# A nanobody against a bacterial FHA domain-containing protein

A tyrosine on a β-strand was the lone aromatic residue at this site on the target, a bacterial FHA domain-containing protein. Around it lay charged strand residues and a helical face mixing leucines with acidic side chains. All structures and outcomes described here came from computation, and none was measured in an experiment.

Target sequence: MEIIAYVRSVNGVEIEVAAERWAHVVEAHDYMSGNLDMVLETVAEPDFVARGRRGELLAVRLFEKTNISRKHCVVVYREEEKRGFVITAFMTSRADKIRRRGIVWERKN

Starting nanobody: QVQLQESGGGLVQAGGSLRLSCAASERTLSRYIVGWFRQAPGREREFLAQIDWRGDNTYYAESVKDRTTISRDNAKNTVYLEMNNLNADDTGIYFCAAAKYTILGSLESFAYWGQGTQVTVSS

The predicted pose of the binder on its target:
Amino acid sequence: MEIIAYVRSVNGVEIEVAAERWAHVVEAHDYMSGNLDMVLETVAEPDFVARGRRGELLAVRLFEKTNISRKHCVVVYREEEKRGFVITAFMTSRADKIRRRGIVWERKN
Amino acid sequence: QVQLQESGGGLVQAGGSLRLSCAASERTLSRYIVGWFRQAPGREREFLAQIDWRGDNTYYAESVKDRTTISRDNAKNTVYLEMNNLNADDTGIYFCAAAKYTILGSLESFAYWGQGTQVTVSS
């Protein structure tokens, strides 16, 4: 498994991005092509992190300008004891729906 | 935004050693991966080494790994580069840079750069 990027989550956990997982992200969401940096910034400095149903985490960050429009980037990832990995990523106009899933971390203003 | 300042440059004899320091204006350098780079006259900027947030993981350019050490002291908000057995090809401006993440094989993640410190190796 080839790792192409690393980023530390809000919990201090090193999150890996595997080449195979990035290929799946772009295959599923072609507008994500060229936006690996957006994914990494979202994990590093989200607006909030929500809990998924099966133990995954969802980091969410607003980007005022993207290759599409003003969007939130959502990164789905899993933390294990010493490291984690990105599962998928996409952009959305409906971050409010994700917020309702249960917030486990939020940026203080 | 973090601002970086290199120090420790100057004239060094061939066969000697250098120790460079990278200090940050904000006392949160521990939030960044830090890398060291150099640029010889007429050449492209060259990656030398990087160190992760806590210092647990380091990566070195193959050309210098046998004689180079990167380290960090987060209590002093400083990252160091040591290089031994210097020769004339080591002459150049040395830069430290900071990134919030790493994309392997790319320098693009390094968003914050110091001004550089000159190292000159004499015979």

Numbering runs sequentially along each chain and follows no antibody scheme. At the start, the binder's CDR3 formed backbone hydrogen bonds with the target's Ile4 and Tyr6 and leaned on the helix around Leu40, while CDR2 faced the target's Arg8 and Glu14. Each mutant was made from, and compared with, the best design so far, called the incumbent.

## CDR2 and the strand face

With serine in place of Asn57 in CDR2, predicted affinity held. Asparagine had only grazed the target's Glu14, and serine made no lasting contact, so there was apparently little to lose. The starting design remained the incumbent.

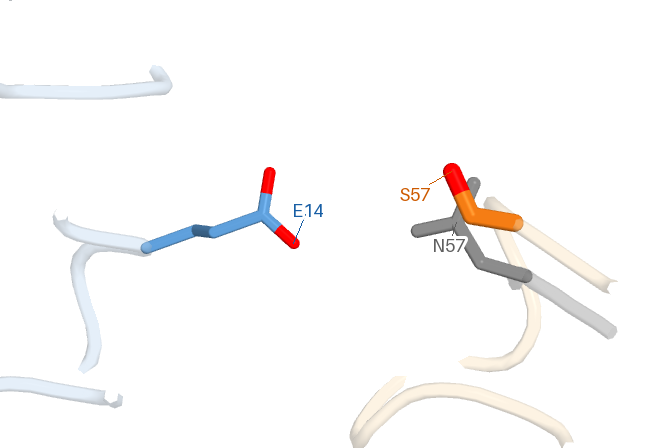
Serine in place of Asn57 near the target's Glu14, with the old side chain gray, the new one orange and target residues blue. Here and below, any dashes link polar atoms that lie close in one sampled model; the description keeps to bonds found in a majority of the models.

The model said that glutamine in place of Trp53, together with isoleucine in place of CDR3's Leu104, left the strength of the interface about the same. Glutamine still lay against the target's Arg8 but gave up Val7. Isoleucine, as greasy as leucine, kept the backbone bond to the target's Ile4 and the packing on Ile4 and Tyr6. Neither was retained.

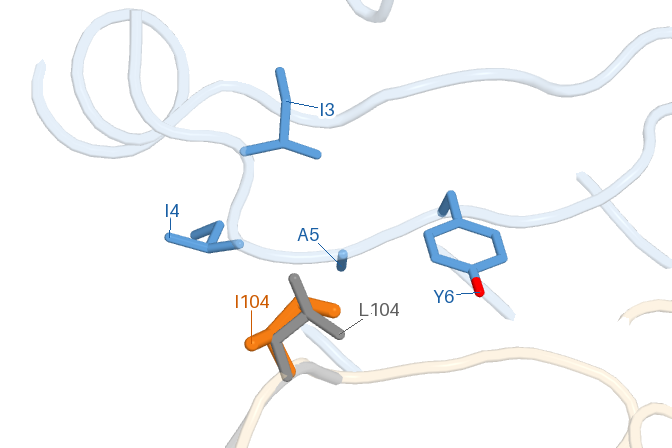
Isoleucine in place of Leu104, with the target's Ile3, Ile4, Ala5 and Tyr6.

## The helical face and the CDR1 rim

The predicted binding call for phenylalanine in place of Ile103 was a large loss. This CDR3 isoleucine had nestled against the target's Leu36 and Leu40, and the mutant could not be placed reliably on the target. The ring was probably too bulky for the space.

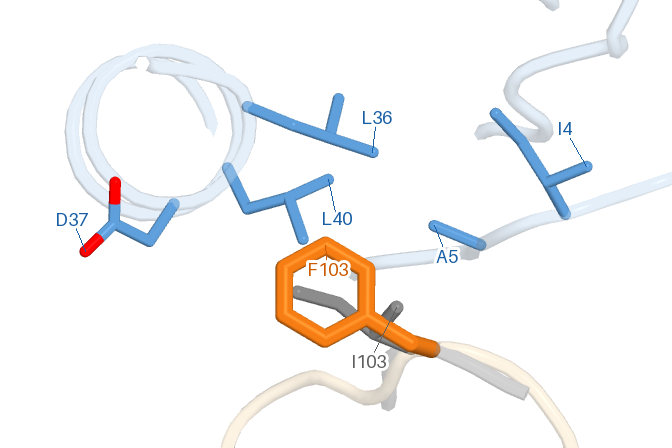
Phenylalanine in place of Ile103, with the target's Ile4, Ala5, Leu36, Asp37 and Leu40.

The mutant with valine in place of Trp53 and leucine in place of Tyr101 was classed in the prediction as strongly affinity-reducing. No dependable complex emerged. The tyrosine had bridged the target's strand at Val7 and its helix at Asp37, Leu40 and Glu41. Since Trp53 had already proved replaceable, losing that bridge was the likelier cause, though the pairing left this unsettled.

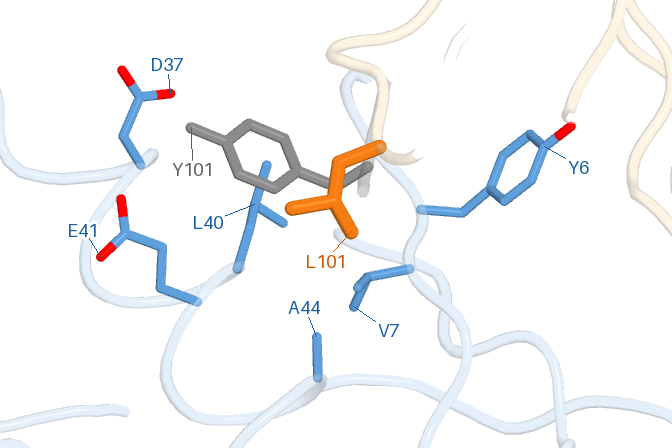
Leucine in place of Tyr101, with the target's Tyr6, Val7, Asp37, Leu40, Glu41 and Ala44.

Putting threonine in place of Ser30 in CDR1 brought no real shift in predicted binding. A faint contact with the target's Arg8 became a hydrogen bond through the binder's backbone, while the binder's Tyr101 slipped off the target's Asp37. The incumbent stood.

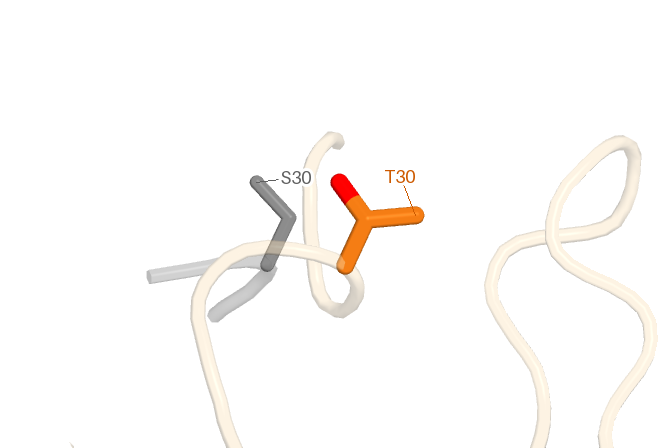
Threonine in place of Ser30, with no target residue near enough to be drawn.

When glutamate was introduced in place of Ser30, predicted binding was essentially unchanged. An acid might have paired with the target's Arg8, but it only brushed that residue, as serine had. The position seemed too peripheral to matter, and serine stayed.

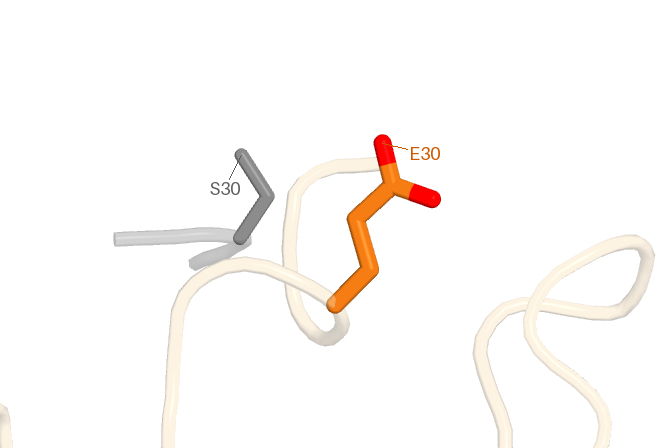
Glutamate in place of Ser30, with no target residue within drawing range.

As a result of leucine in place of Ile103, predicted affinity fell sharply. The model found no trustworthy arrangement to succeed the packing on the target's Leu36 and Leu40. Leucine matches isoleucine in size and hydrophobicity but branches one carbon farther out, which suggested that shape mattered here.

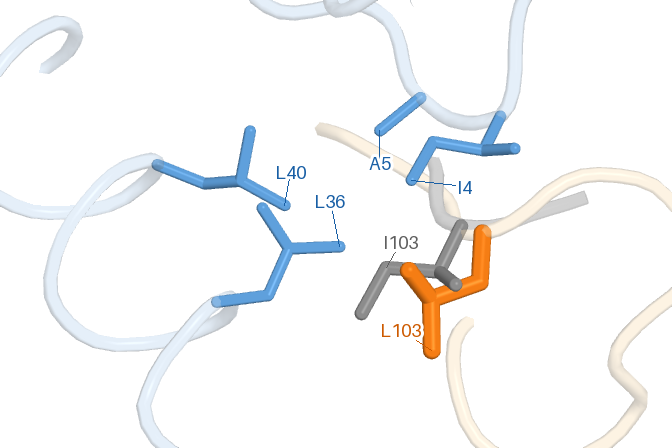
Leucine in place of Ile103, with the target's Ile4, Ala5, Leu36 and Leu40.

According to the model, tyrosine in place of Ile103 greatly weakened the interface. The binding mode again became uncertain. A hydroxyl that might have reached the target's Asp37 evidently did not make an aromatic ring acceptable beside Leu36 and Leu40.

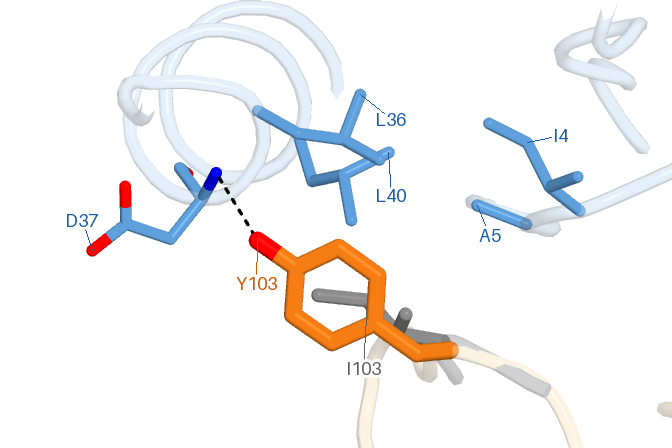
Tyrosine in place of Ile103, with the target's Ile4, Ala5, Leu36, Asp37 and Leu40.

## CDR3 between strand and helix

The computed call for arginine in place of both Trp53 and Leu104 was a heavy loss of binding. The mutant had no credible placement. One arginine would have faced the target's positive Arg8, and the other would have brought charge to the hydrophobic contact with Ile4 and Tyr6. Either could have been responsible.

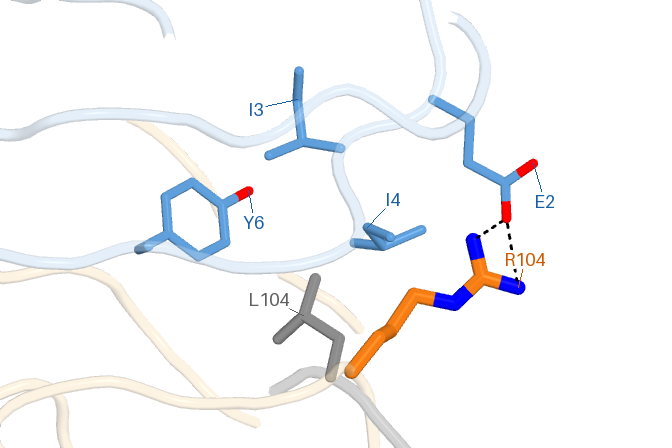
Arginine in place of Leu104, with the target's Glu2, Ile3, Ile4 and Tyr6.

The mutant carrying arginine in place of Lys100 and isoleucine in place of Thr102 was predicted to be affinity-neutral. Arginine kept the positive charge and the salt bridge to the target's Glu45. Isoleucine preserved the backbone bond to the target's Tyr6 and added packing against it, without evident benefit. The pair was set aside.

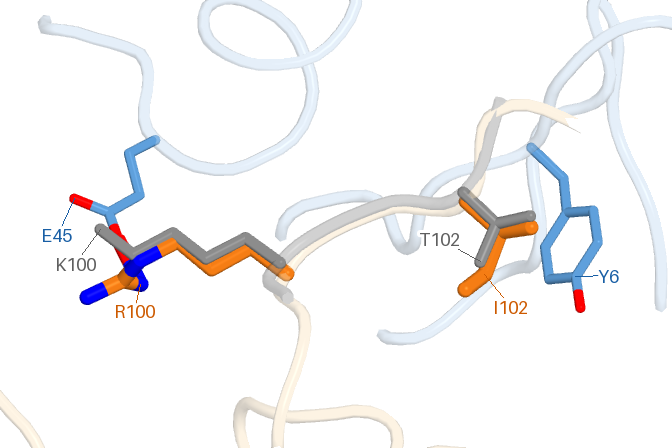
Arginine in place of Lys100 and isoleucine in place of Thr102, with the target's Tyr6 and Glu45.

Introducing serine in place of Asn57 with threonine in place of Tyr101 gave a steep decline in predicted binding. No convincing complex formed in the model. The serine had been harmless alone, which pointed to position 101: threonine was presumably too short to span the target's Val7 and helix as the ring had.

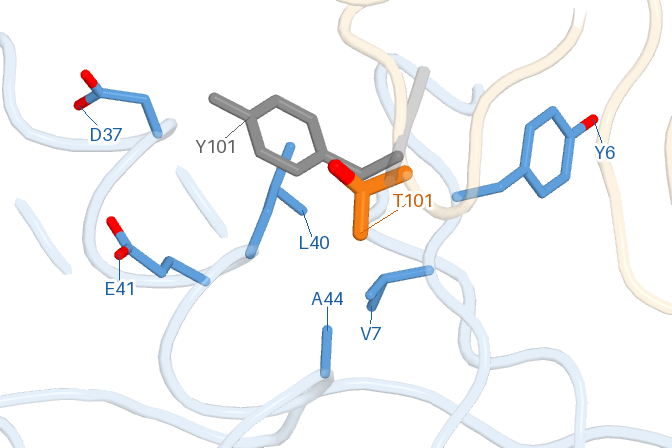
Threonine in place of Tyr101, with the target's Tyr6, Val7, Asp37, Leu40, Glu41 and Ala44.

## The charged patch at Glu14 and the helical leucines

When asparagine in place of Asp52 and serine in place of Arg54 were introduced into the incumbent, predicted binding improved. Aspartate had sat close to the target's Glu14, acid against acid, whereas the neutral amide formed a hydrogen bond with it. Arg54 had skirted the target's Arg8, and the serine lightly touched Glu14 instead. Relief of charge repulsion was a plausible reason, although neither replacement was tested alone. This mutant became the incumbent.

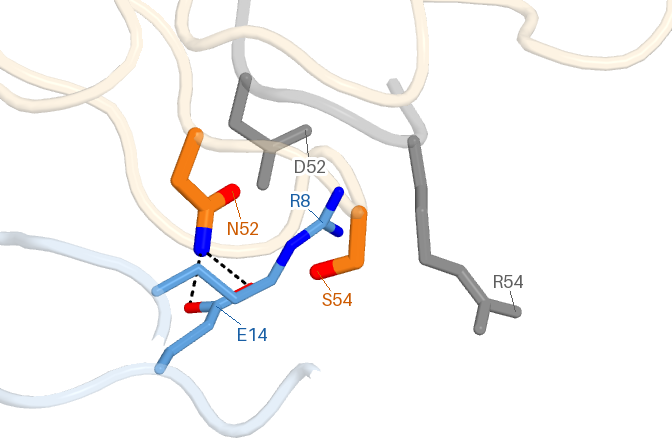
Asparagine in place of Asp52 and serine in place of Arg54, with the target's Arg8 and Glu14.

With leucine in place of Ile103, now on the new incumbent, predicted affinity dropped steeply. As before, the fit against the target's Leu36 and Leu40 gave way to an unreliable structure. The revised CDR2 did not compensate.

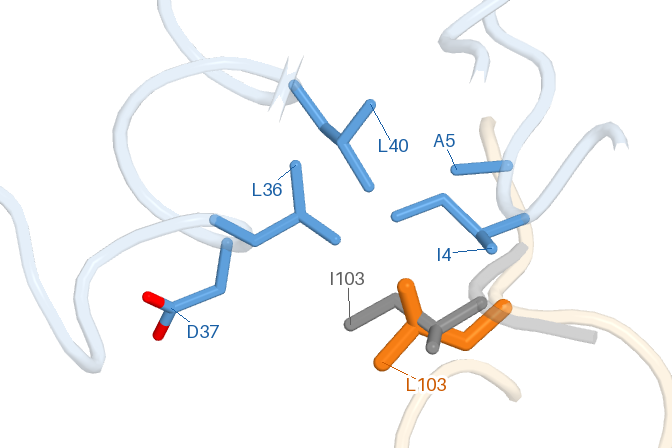
Leucine in place of Ile103, with the target's Ile4, Ala5, Leu36, Asp37 and Leu40.

The model said that glutamate in place of Asp56, combined with threonine in place of Ile103, left binding about level. Position 56 lost both its salt bridge to the target's Arg83 and its unfavorable closeness to Glu14, changes that may have offset each other. Threonine made only light contact with the target's Leu36, Leu40 and their neighbors, yet the complex survived. Like isoleucine, and unlike leucine or the aromatics, it branches at the β-carbon, which may be what this space required. Neither replacement was kept.

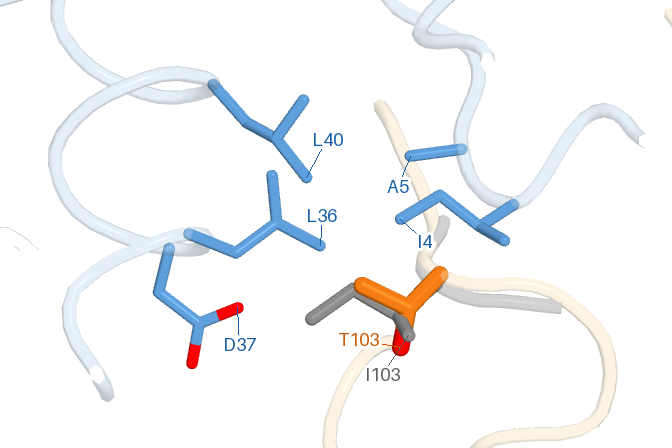
Threonine in place of Ile103, with the target's Ile4, Ala5, Leu36, Asp37 and Leu40.

## Around the target's Tyr6

The predicted binding call for alanine in place of Thr102 was a gain. Both residues made the same backbone bond to the target's Tyr6. Elsewhere, the binder's Asp56 moved away from the target's Glu14, but its Glu108 approached the target's Asp37, trading one acidic pairing for another. The contacts offered no clear explanation. Alanine was carried forward in the new incumbent.

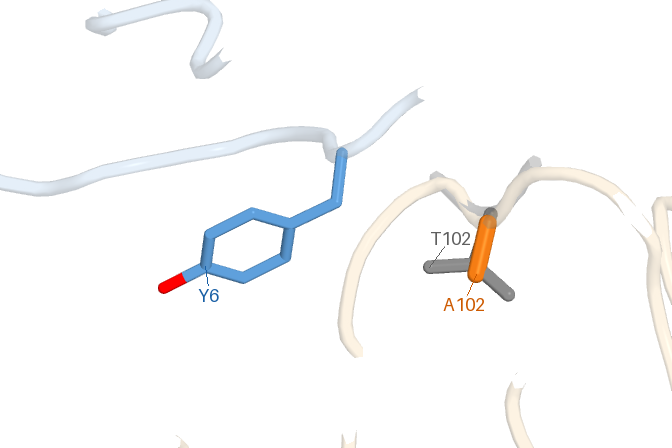
Alanine in place of Thr102, with the target's Tyr6.

The mutant with serine in place of Leu104 was classed in the prediction as affinity-reducing. Serine kept the backbone bond and some packing with the target's Ile4, but lost Ala5 and Tyr6. The binder's Ile103 also came away from the target's Leu40. A small polar side chain probably covered too little of the hydrophobic strand surface, and leucine stayed.

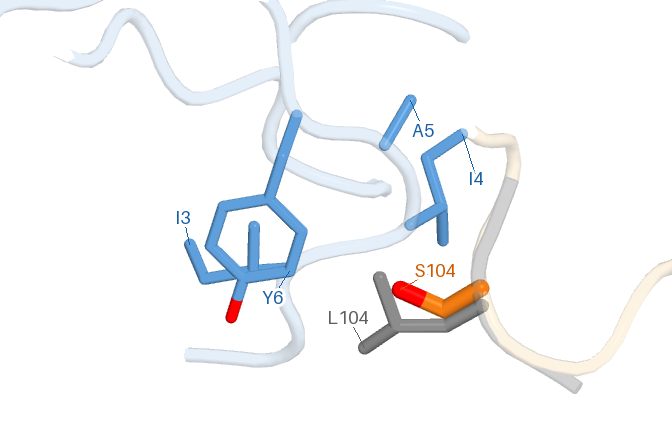
Serine in place of Leu104, with the target's Ile3, Ile4, Ala5 and Tyr6.

Putting isoleucine in place of Leu104, this time alone, produced no appreciable shift in predicted binding. Contacts with the target's Ala5 and Leu40 were lost just as with serine, but isoleucine still rested on Tyr6 as well as Ile4. That contrast suggested that covering the tyrosine was what counted. The incumbent was unchanged.

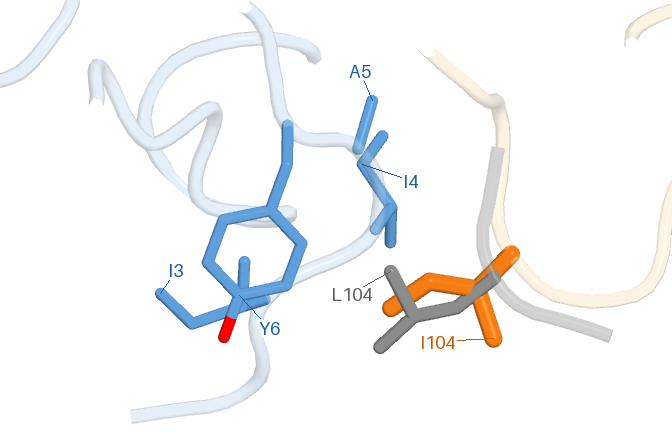
Isoleucine in place of Leu104, with the target's Ile3, Ile4, Ala5 and Tyr6.

When proline was introduced in place of Ala102, predicted binding was severely weakened. The model could not settle on a complex. Threonine, isoleucine and alanine had all supported the backbone bond to the target's Tyr6. Proline lacks an amide hydrogen and constrains the chain, so it probably disrupted that pairing.

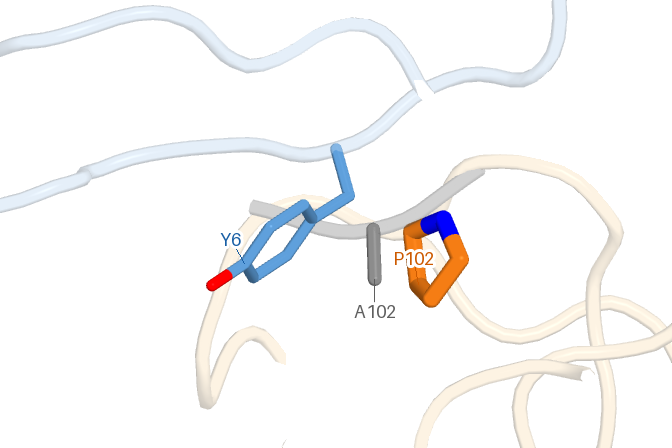
Proline in place of Ala102, laid onto the earlier design's pose, with the target's Tyr6.

As a result of isoleucine in place of Trp53, predicted affinity increased. In the incumbent, tryptophan had spread across the target's Tyr6, Val7, Arg8 and Glu14. Isoleucine packed only on Arg8 and Glu14, and its backbone gained a hydrogen bond to Glu14. Nearby binder residues also engaged: Arg31 bonded through its backbone to the target's Arg8, Ile33 met Tyr6, and Asn52 packed against Glu14. The smaller side chain may have let CDR1 and CDR2 settle closer, though glutamine and valine, tried only in pairs on the starting design, had brought no gain. The replacement was kept.

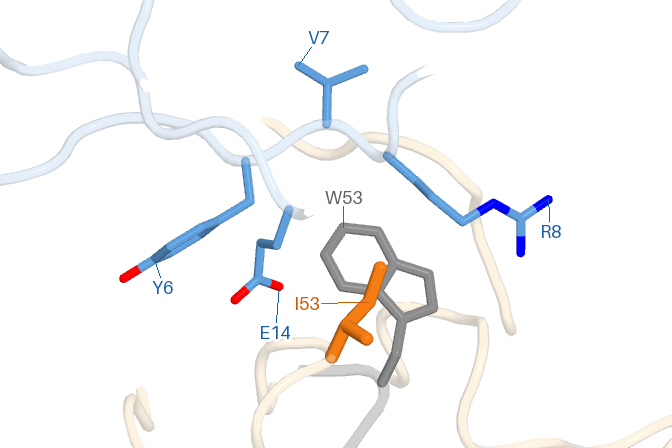
Isoleucine in place of Trp53, with the target's Tyr6, Val7, Arg8 and Glu14.

## What the target wants

That mutant was the best design overall, combining Asn52, Ile53, Ser54 and Ala102. Its interface was modelled with confidence, and it was predicted to bind far better than the starting nanobody.

Final nanobody: QVQLQESGGGLVQAGGSLRLSCAASERTLSRYIVGWFRQAPGREREFLAQINISGDNTYYAESVKDRTTISRDNAKNTVYLEMNNLNADDTGIYFCAAAKYAILGSLESFAYWGQGTQVTVSS

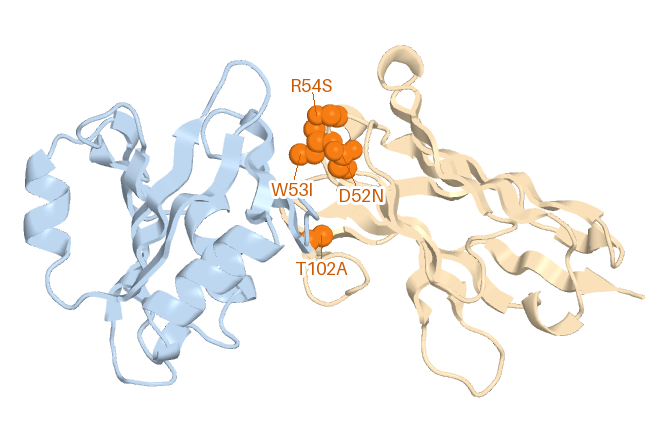
The whole final complex, with the target pale blue, the binder pale orange and side chains that differ from the start as orange spheres.

The predictions favored a CDR3 whose backbone paired with the target's Tyr6 and Ile4 through positions 102 and 104. Alanine did best at 102, while 104 suited leucine or isoleucine, hydrophobic and large enough to reach Tyr6. Against the target's helix, they favored tyrosine at 101 and a compact β-branched residue at 103, with isoleucine packing more fully than threonine. Lysine or arginine at 100 paired with the target's Glu45, although an uncharged residue was never tried there.

In CDR2, the predictions favored neutral hydrogen-bonding residues facing the target's Glu14, namely Asn52 and Ser54 together, with isoleucine between them. Positions 30 and 57 tolerated the replacements tried on their own. They argued against leucine or aromatics at 103, proline at 102, serine at 104 and smaller residues at 101, and, less certainly, against an acid at 52 or arginine at 53 or 104.